The binder covers a patch of helices and loops toward the C-terminal end of a HIT domain-containing protein from Ectocarpus, a surface that mixes hydrophobic and charged side chains. All structures and outcomes here are model predictions, untested by experiment.

Target sequence: MTSGIESEYSIGSQPFGHYKETPPVPIENIKGFRVGRDGWKEVFHLFFKNCDHPALQDQIYFQDERFMVIYDGYPKARHHLLLMPRPSFLDVIRPSDLRREHLSALRQMHALGRAVAEGLSQQGIGEIRIGVHAVPSMEPLHMHIISQDFDSERMRMPRHWNIFTTDIFLEPAWIEEMLERHGCLQLDMER

Starting binder, a 64-residue minibinder with three helices: MSEKLKKLIKELIEVLKSMKKKGSPSEEEIRRAQELIREIKKESPDPDVRLKVINIIIKYLISN

Modelled complex:
């Protein structure tokens, strides 16, 4: 088996900054930024378009030419980051759109996610899971990096479906294996 | 697929049906579903079995 390209995101090659414990500010609450009715698919593109804007820097944990890692504006746990590939590097809307040709980019995304999670662990943050929701509430494709203390005061009680969407949490290794086996994830989204 | 695995999947389907019918599942139903998912994962490491479970959850709780 030929392993993918050695990742430049290994722990020893790129240190990550301190996790900011202050509550994140959703982009629609930052002066100069507004989202319409389609905010669920507009927010990440606002970050991509305005990645160097001074008003957004407190909401960005890390970024480079291929990825952005931002604080989730509505975190489901005490520590919650979203890892997003820039469209210029990986232009995929939903997990069901992933194909075998995306494996190289996905493996780099996974490597960055692991490196970030390890950096958080070195800061004393507890167990971190990395994954993609099978039925995401936001577009385009993004990976959650999230602590396992789901009793965050921002967890909403009336949305019982959120408990199960968290449980349908696709680990990157599983996604990679399904793409290798089948060329796609074979999710039954229309049923 | 083992008989134990078939039984676990069958029980999961019944719990998910009950949760969907109620529209507001009890904490006990949520815990039971999560326990069954963990038991299925422990019984079979096959990623295609996991895909089957994921599609069952999509069918009964997410899709209308």
């Amino acid at each position: 088996m030929t392993s993918g390209i050695e990742s430049e995101y290994s722990i020893g090659s790129q240190p990550f900054g301190h996790y900011k414990e202050t509550p994140p500010v959703p982009i629609e609450n930052i002066k100069g930024f507004r989202v319409g009715r389609d905010g669920w698919k507009e927010v990440f593109h606002l970050f991509f378009k305005n990645c160097d804007h001074p008003a957004l820097q407190d909401q960005i944990y890390f970024q480079d030419e291929r990825f952005m890692v931002i604080y989730d504006g509505y975190p489901k746990a005490r520590h919650h980051l979203l890892l997003m590939p820039r469209p210029s590097f990986l232009d995929v809307i939903r997990p069901s759109d992933l194909r075998r040709e995306h494996l190289s980019a996905l493996r780099q995304m996974h490597a960055l996610g692991r490196a970030v999670a390890e950096g958080l662990s070195q800061q004393g943050i507890g167990e971190i899971r990395i994954g993609v929701h099978a039925v995401p509430s936001m577009e385009p494709l993004h990976m959650h990096i999230i602590s396992q203390d789901f009793d965050s005061e921002r967890m909403r009680m009336p949305r019982h479906w959120n408990i199960f969407t968290t449980d349908i949490f696709l680990e990157p290794a599983w996604i990679e294996e399904m793409l290798e086996r089948h060329g796609c994830l074979q999710l039954d989204m229309e049923r | 697929m083992s008989e134990k695995l078939k039984k676990l999947i069958k029980e999961l389907i019944e719990v998910l049906k009950s949760m969907k019918k109620k529209g507001s599942p009890s904490e006990e139903e949520i815990r039971r579903a999560q326990e069954l998912i963990r038991e299925i994962k422990k019984e079979s490491p096959d990623p295609d079995v996991r895909l089957k479970v994921i599609n069952i959850i999509i069918k009964y709780l997410i899709s209308n």

The binder's third helix lies along target Ile168, Trp174 and Met178, with the preceding loop near target Arg181. Each design makes swaps in the parent, the best binder so far, and is compared with it.

## Design 1: D46G

D46G is predicted to impair binding. Binder Asp46, in the loop before helix 3, forms a salt bridge with target Arg181, whereas glycine makes no steady contact. The lost charge pair is a likely cause, though some packing on target Phe164 and Ile168 also disappears. Asp46 stays.

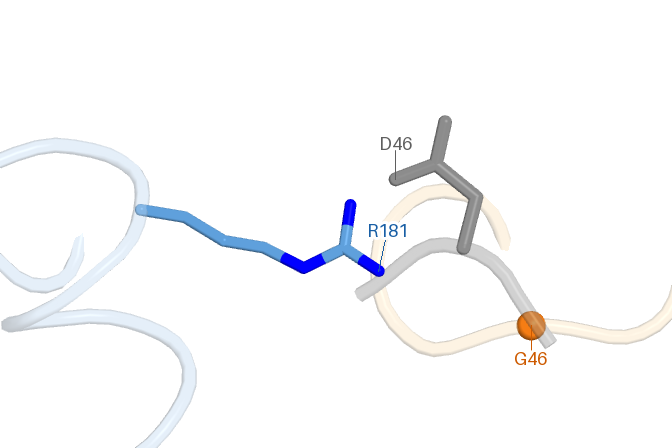
D46G beside target Arg181, with the old side chain gray, the new one orange and target residues blue. In every panel, a dashed line is a polar contact in that particular model; the discussion ignores those that don't recur across predictions.

## Design 2: I54Q+K59R+L61M

I54Q+K59R+L61M is expected to be a far weaker binder. In the parent, Ile54 packs against target Ile168 and Trp174, Leu61 meets target Trp161 and Phe164, and Lys59 has no steady partner. The variant cannot be placed reliably. Polar glutamine may suit the hydrophobic site poorly, but the swaps cannot be judged separately.

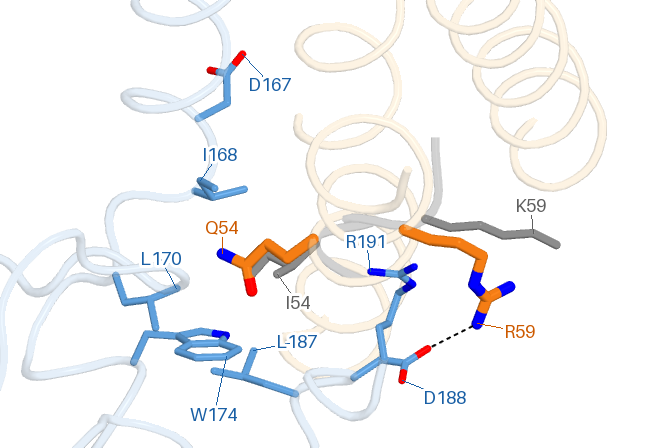
I54Q and K59R near target Ile168, Trp174 and Leu187.

## Design 3: I57Q

I57Q is predicted to strengthen binding. Glutamine in helix 3 rests against target Ile168, as isoleucine did. Nearby, binder Ile58 gains target Leu187, and Leu61 gains Val135 and Thr165, while Ile62 leaves Val135. The benefit may come from this repacking, since Gln57 itself finds no new partner. This becomes the parent.

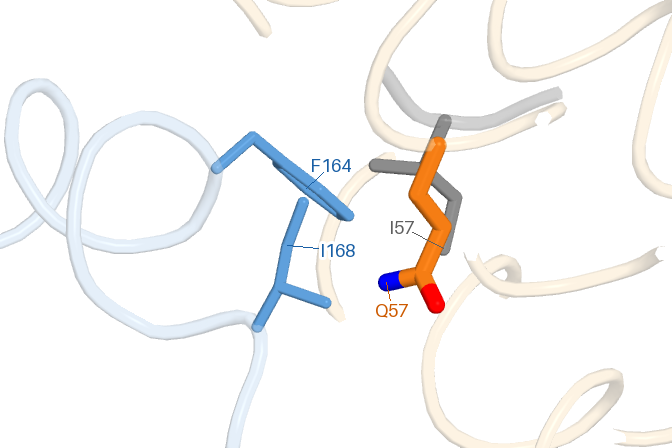
I57Q with target Phe164 and Ile168.

## Design 4: K20R

K20R is computed to leave binding about the same. Neither side chain at this helix 1 position touches the target steadily, although the binder shifts and its Leu61 loses target Thr165. The parent stands.

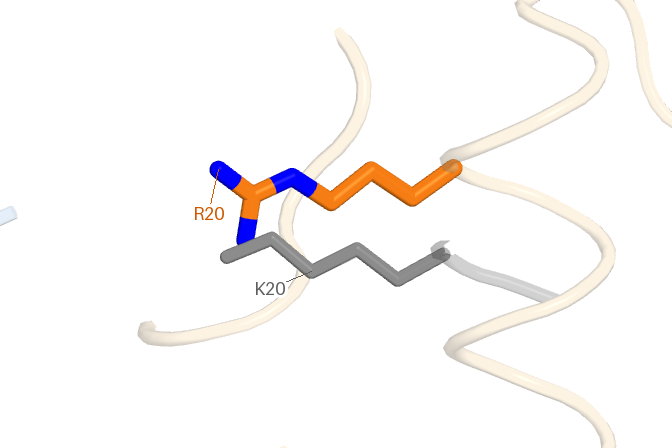
K20R, with no target residue close enough to be drawn.

## Design 5: S24N+K42R+R50K

S24N+K42R+R50K is predicted to be tolerated, without gain. Binder positions 24 and 42 make no steady contact. In helix 3, Lys50 trades arginine's hydrogen bond to the target Phe169 backbone for a salt bridge with Glu171, and still lies against Trp174. The exchange may be roughly even, and the swaps are not kept.

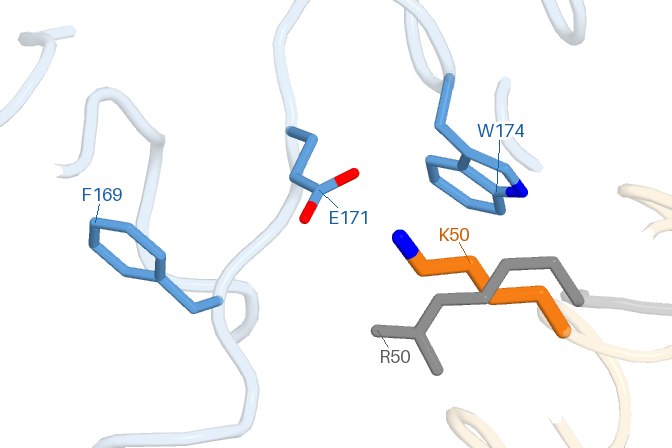
R50K among target Phe169, Glu171 and Trp174.

## Design 6: E27D+R50H

For E27D+R50H, predicted binding hardly changes. The shorter Asp27 in helix 2 loses a salt bridge to target Arg159. His50 gives up the hydrogen bond to target Phe169 but keeps the Trp174 packing. Neither polar link seems essential, and the parent remains.

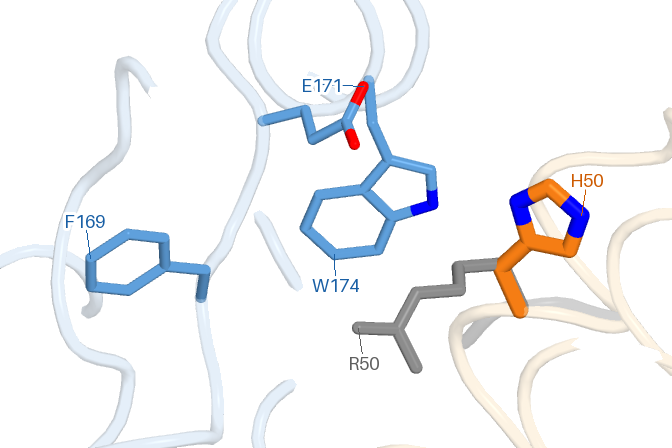
R50H beside target Phe169, Glu171 and Trp174.

## Design 7: I37R+R50K

I37R+R50K is predicted to improve binding. Arg37 in helix 2 reaches target Thr166, where isoleucine had no steady contact, and Lys50 again pairs with Glu171. The binder shifts: its Gln34 hydrogen-bonds to the target Thr165 backbone, while Ile54 and Gln57 move from target Ile168 to Asp167, with Gln57 forming a hydrogen bond. R50K appeared earlier without a gain, which hints at Arg37 or the combination, but neither swap is isolated. Both enter the new parent.

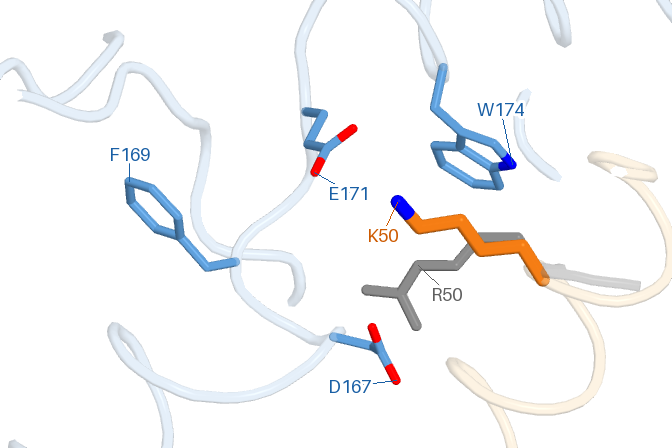
R50K with target Asp167, Phe169, Glu171 and Trp174.

## Design 8: I13T+R37I+S63L

I13T+R37I+S63L is expected to bind about as well as the parent. Binder positions 13 and 63 have no steady contact before or after. Ile37 packs on target Trp161 and Thr166, and binder Leu16 and Met19 also reach Trp161. This packing may offset the loss of the hydrogen bonds from binder Gln34 and Gln57, so arginine does not appear indispensable. The parent is retained.

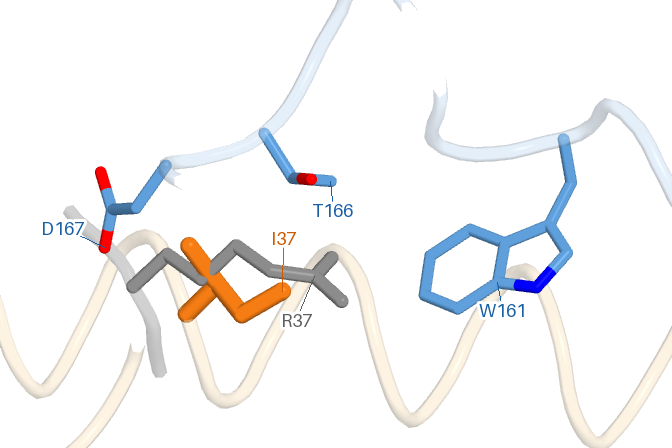
R37I near target Trp161, Thr166 and Asp167.

## Design 9: P47K+K50W+N55T

P47K+K50W+N55T is predicted to be severely damaging. No dependable bound arrangement emerges. All three swaps lie in helix 3, where the parent's Pro47 packs against target Glu177 and Arg181 and hydrogen-bonds to Trp174 through its backbone. Lys50 pairs with target Glu171, and Asn55 hydrogen-bonds to the backbone of Gln186 and Asp188. Lysine near Arg181, bulky tryptophan or shorter threonine could each be responsible. None is kept.

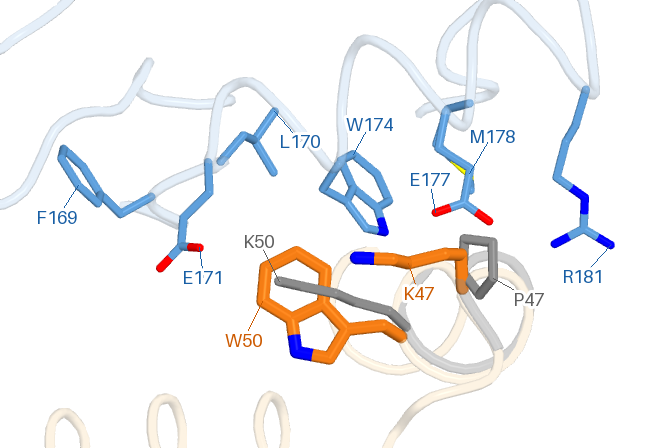
P47K and K50W near target Glu171, Trp174, Glu177 and Arg181.

## Design 10: D48G

D48G is computed to be unfavorable. At the start of helix 3, Asp48 makes a salt bridge with target Arg181 and a hydrogen bond with His182. Glycine offers neither, and may also loosen the helix. Binder Gln34 loses its hydrogen bond too. Asp48 stays.

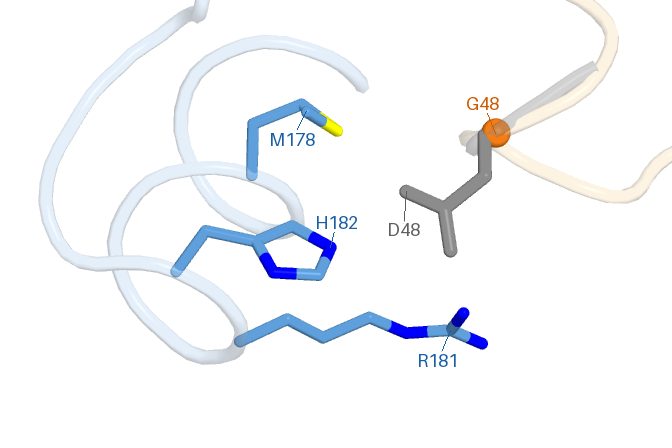
D48G facing target Met178, Arg181 and His182.

## Design 11: S18D+K20R+S63L

S18D+K20R+S63L is predicted to be advantageous. Where serine had no steady partner, Leu63 in the binder's tail packs against target Val135, Ile168 and Arg191. The backbones of binder Ile58 and Leu61 gain hydrogen bonds to Arg191, and Ile62 moves to target Pro158. Asp18 makes no steady contact, and Arg20 sits near Arg191, a potentially repulsive pairing. The repacked tail is a plausible explanation, but S63L brought neither contact nor gain in design 8, so context seems to matter. All three swaps are carried forward.

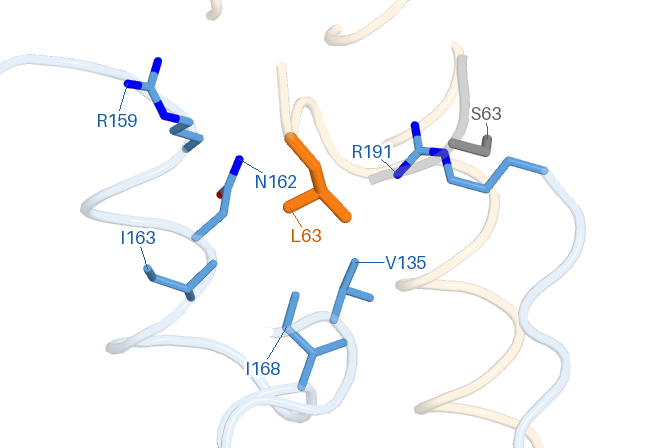
S63L near target Val135, Ile168 and Arg191, with the old binder laid onto the new pose.

## Design 12: Q34Y+D48M+L63E

Q34Y+D48M+L63E is predicted to weaken binding greatly. Tyr34 loses the hydrogen bond to target Thr165. Met48 packs against target Met178 and His182 but cannot form a salt bridge with Arg181, and binder Asp46 loses its bridge as well. Glu63 leaves leucine's site and only grazes target Asp188, Met189 and Glu190, a largely acidic stretch. Any of these losses could contribute, and the parent stands.

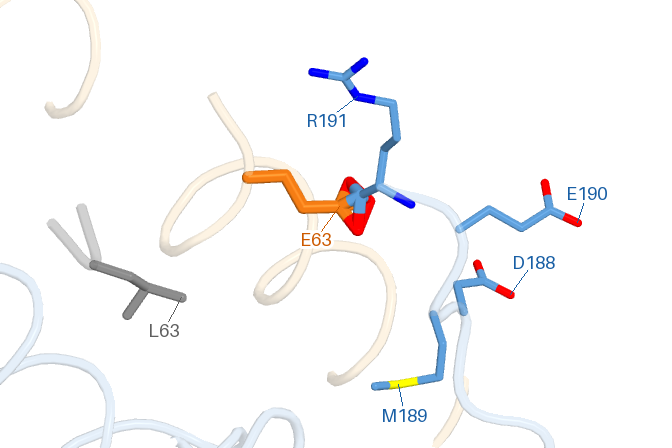
L63E near target Asp188, Met189, Glu190 and Arg191, with the old binder laid onto the new pose.

## Design 13: R20E+P47I+N64D

R20E+P47I+N64D is computed to be highly unfavorable. Glu20 might be expected to relieve repulsion from target Arg191, and the parent's Asn64 only brushes Arg159, yet the variant has no reliable placement. Suspicion falls on losing Pro47, which fits against the target's Trp174 helix, though that swap is not isolated. The parent is unchanged.

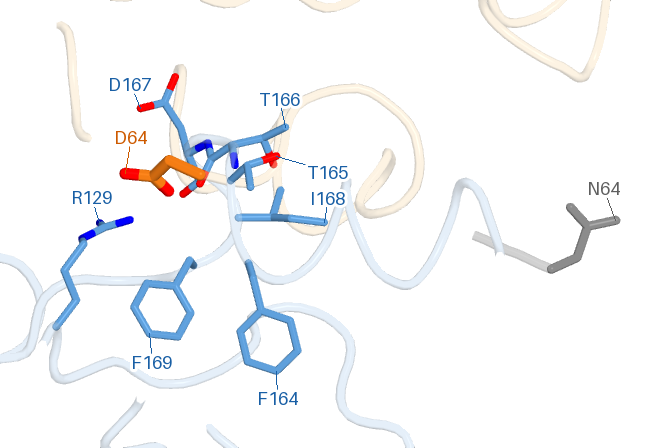
N64D near target Arg129 and Phe164 through Phe169, with the variant laid onto the earlier design's pose.

## Design 14: R37F+L61F+N64R

R37F+L61F+N64R is expected to be a much weaker binder. Phe37 still touches target Thr166, and Arg64 finds no steady partner. Phe61 keeps target Asn162 but loses leucine's packing on Thr166 and Ile168 and its backbone hydrogen bond to Arg191. Binder Gln34 and Gln57 also lose their hydrogen bonds to Thr165 and Asp167. The ring at position 61 may fit poorly. These swaps are dropped.

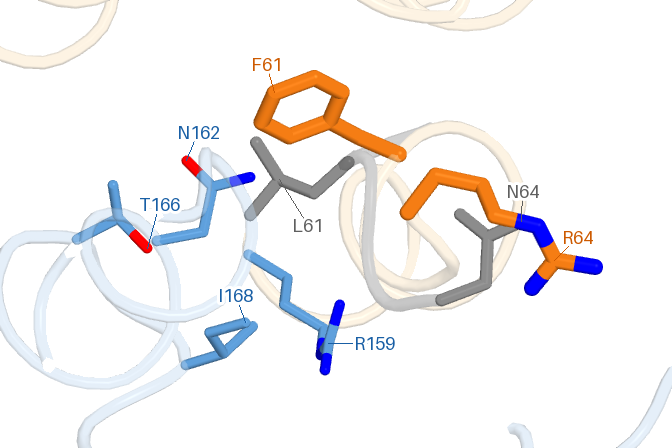
L61F and N64R near target Arg159, Asn162, Thr166 and Ile168.

## Design 15: L61W+I62Y

L61W+I62Y is predicted to impair binding sharply. Trp61 packs on target Arg159, Asn162, Ile163 and Ile168, but loses Thr166 and the hydrogen bond to Arg191. Tyr62 keeps neither isoleucine's packing on target Pro158 nor its backbone hydrogen bond to Asn162. Large rings may unseat the tail, though the two swaps cannot be separated. Neither is kept.

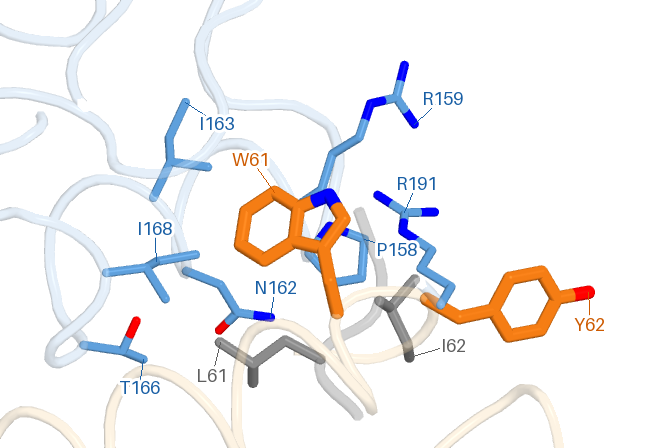
L61W and I62Y among target Pro158, Arg159, Asn162, Ile168 and Arg191.

## What this target wants

The best binder is design 11, carrying S18D+K20R+I37R+R50K+I57Q+S63L. It has a confidently modelled interface and is predicted to bind far better than the start.

Final sequence: MSEKLKKLIKELIEVLKDMRKKGSPSEEEIRRAQELRREIKKESPDPDVKLKVINIQIKYLILN

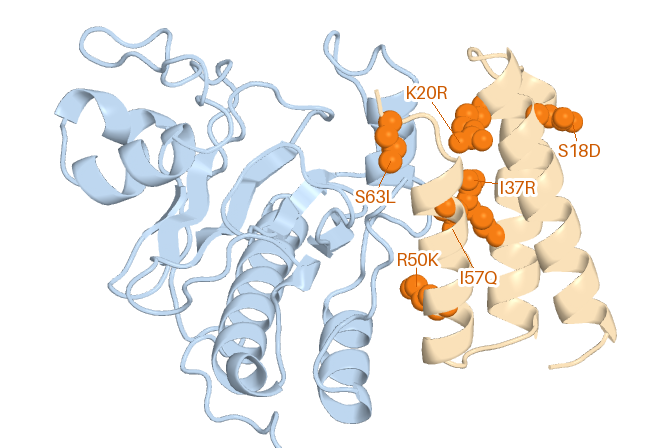
The final complex, with the target pale blue, the binder pale orange and side chains that differ from the start as orange spheres.

The predictions favor acidic side chains at binder positions 46 and 48, facing target Arg181, and glutamine over isoleucine at 57, near target Asp167. Single swaps support these choices.

Other preferences rest on contacts and combined swaps. Along helix 3, the models favor Pro47, aliphatic Leu51 and Ile54 against target Trp174, and Asn55 for hydrogen bonds to the target backbone. Position 50 accepts lysine, arginine or histidine against Trp174, and position 37 accepts arginine or isoleucine at target Thr166. Aliphatic residues at 58 and 61 through 63 suit the patch around target Val135, Pro158 and Ile168.

Avoid glycine at 46 or 48. Be wary of replacing Pro47, or of placing glutamine at 54, aromatic rings at 61 and 62, or glutamate at 63: each occurs only alongside other swaps, in designs predicted to bind far more weakly.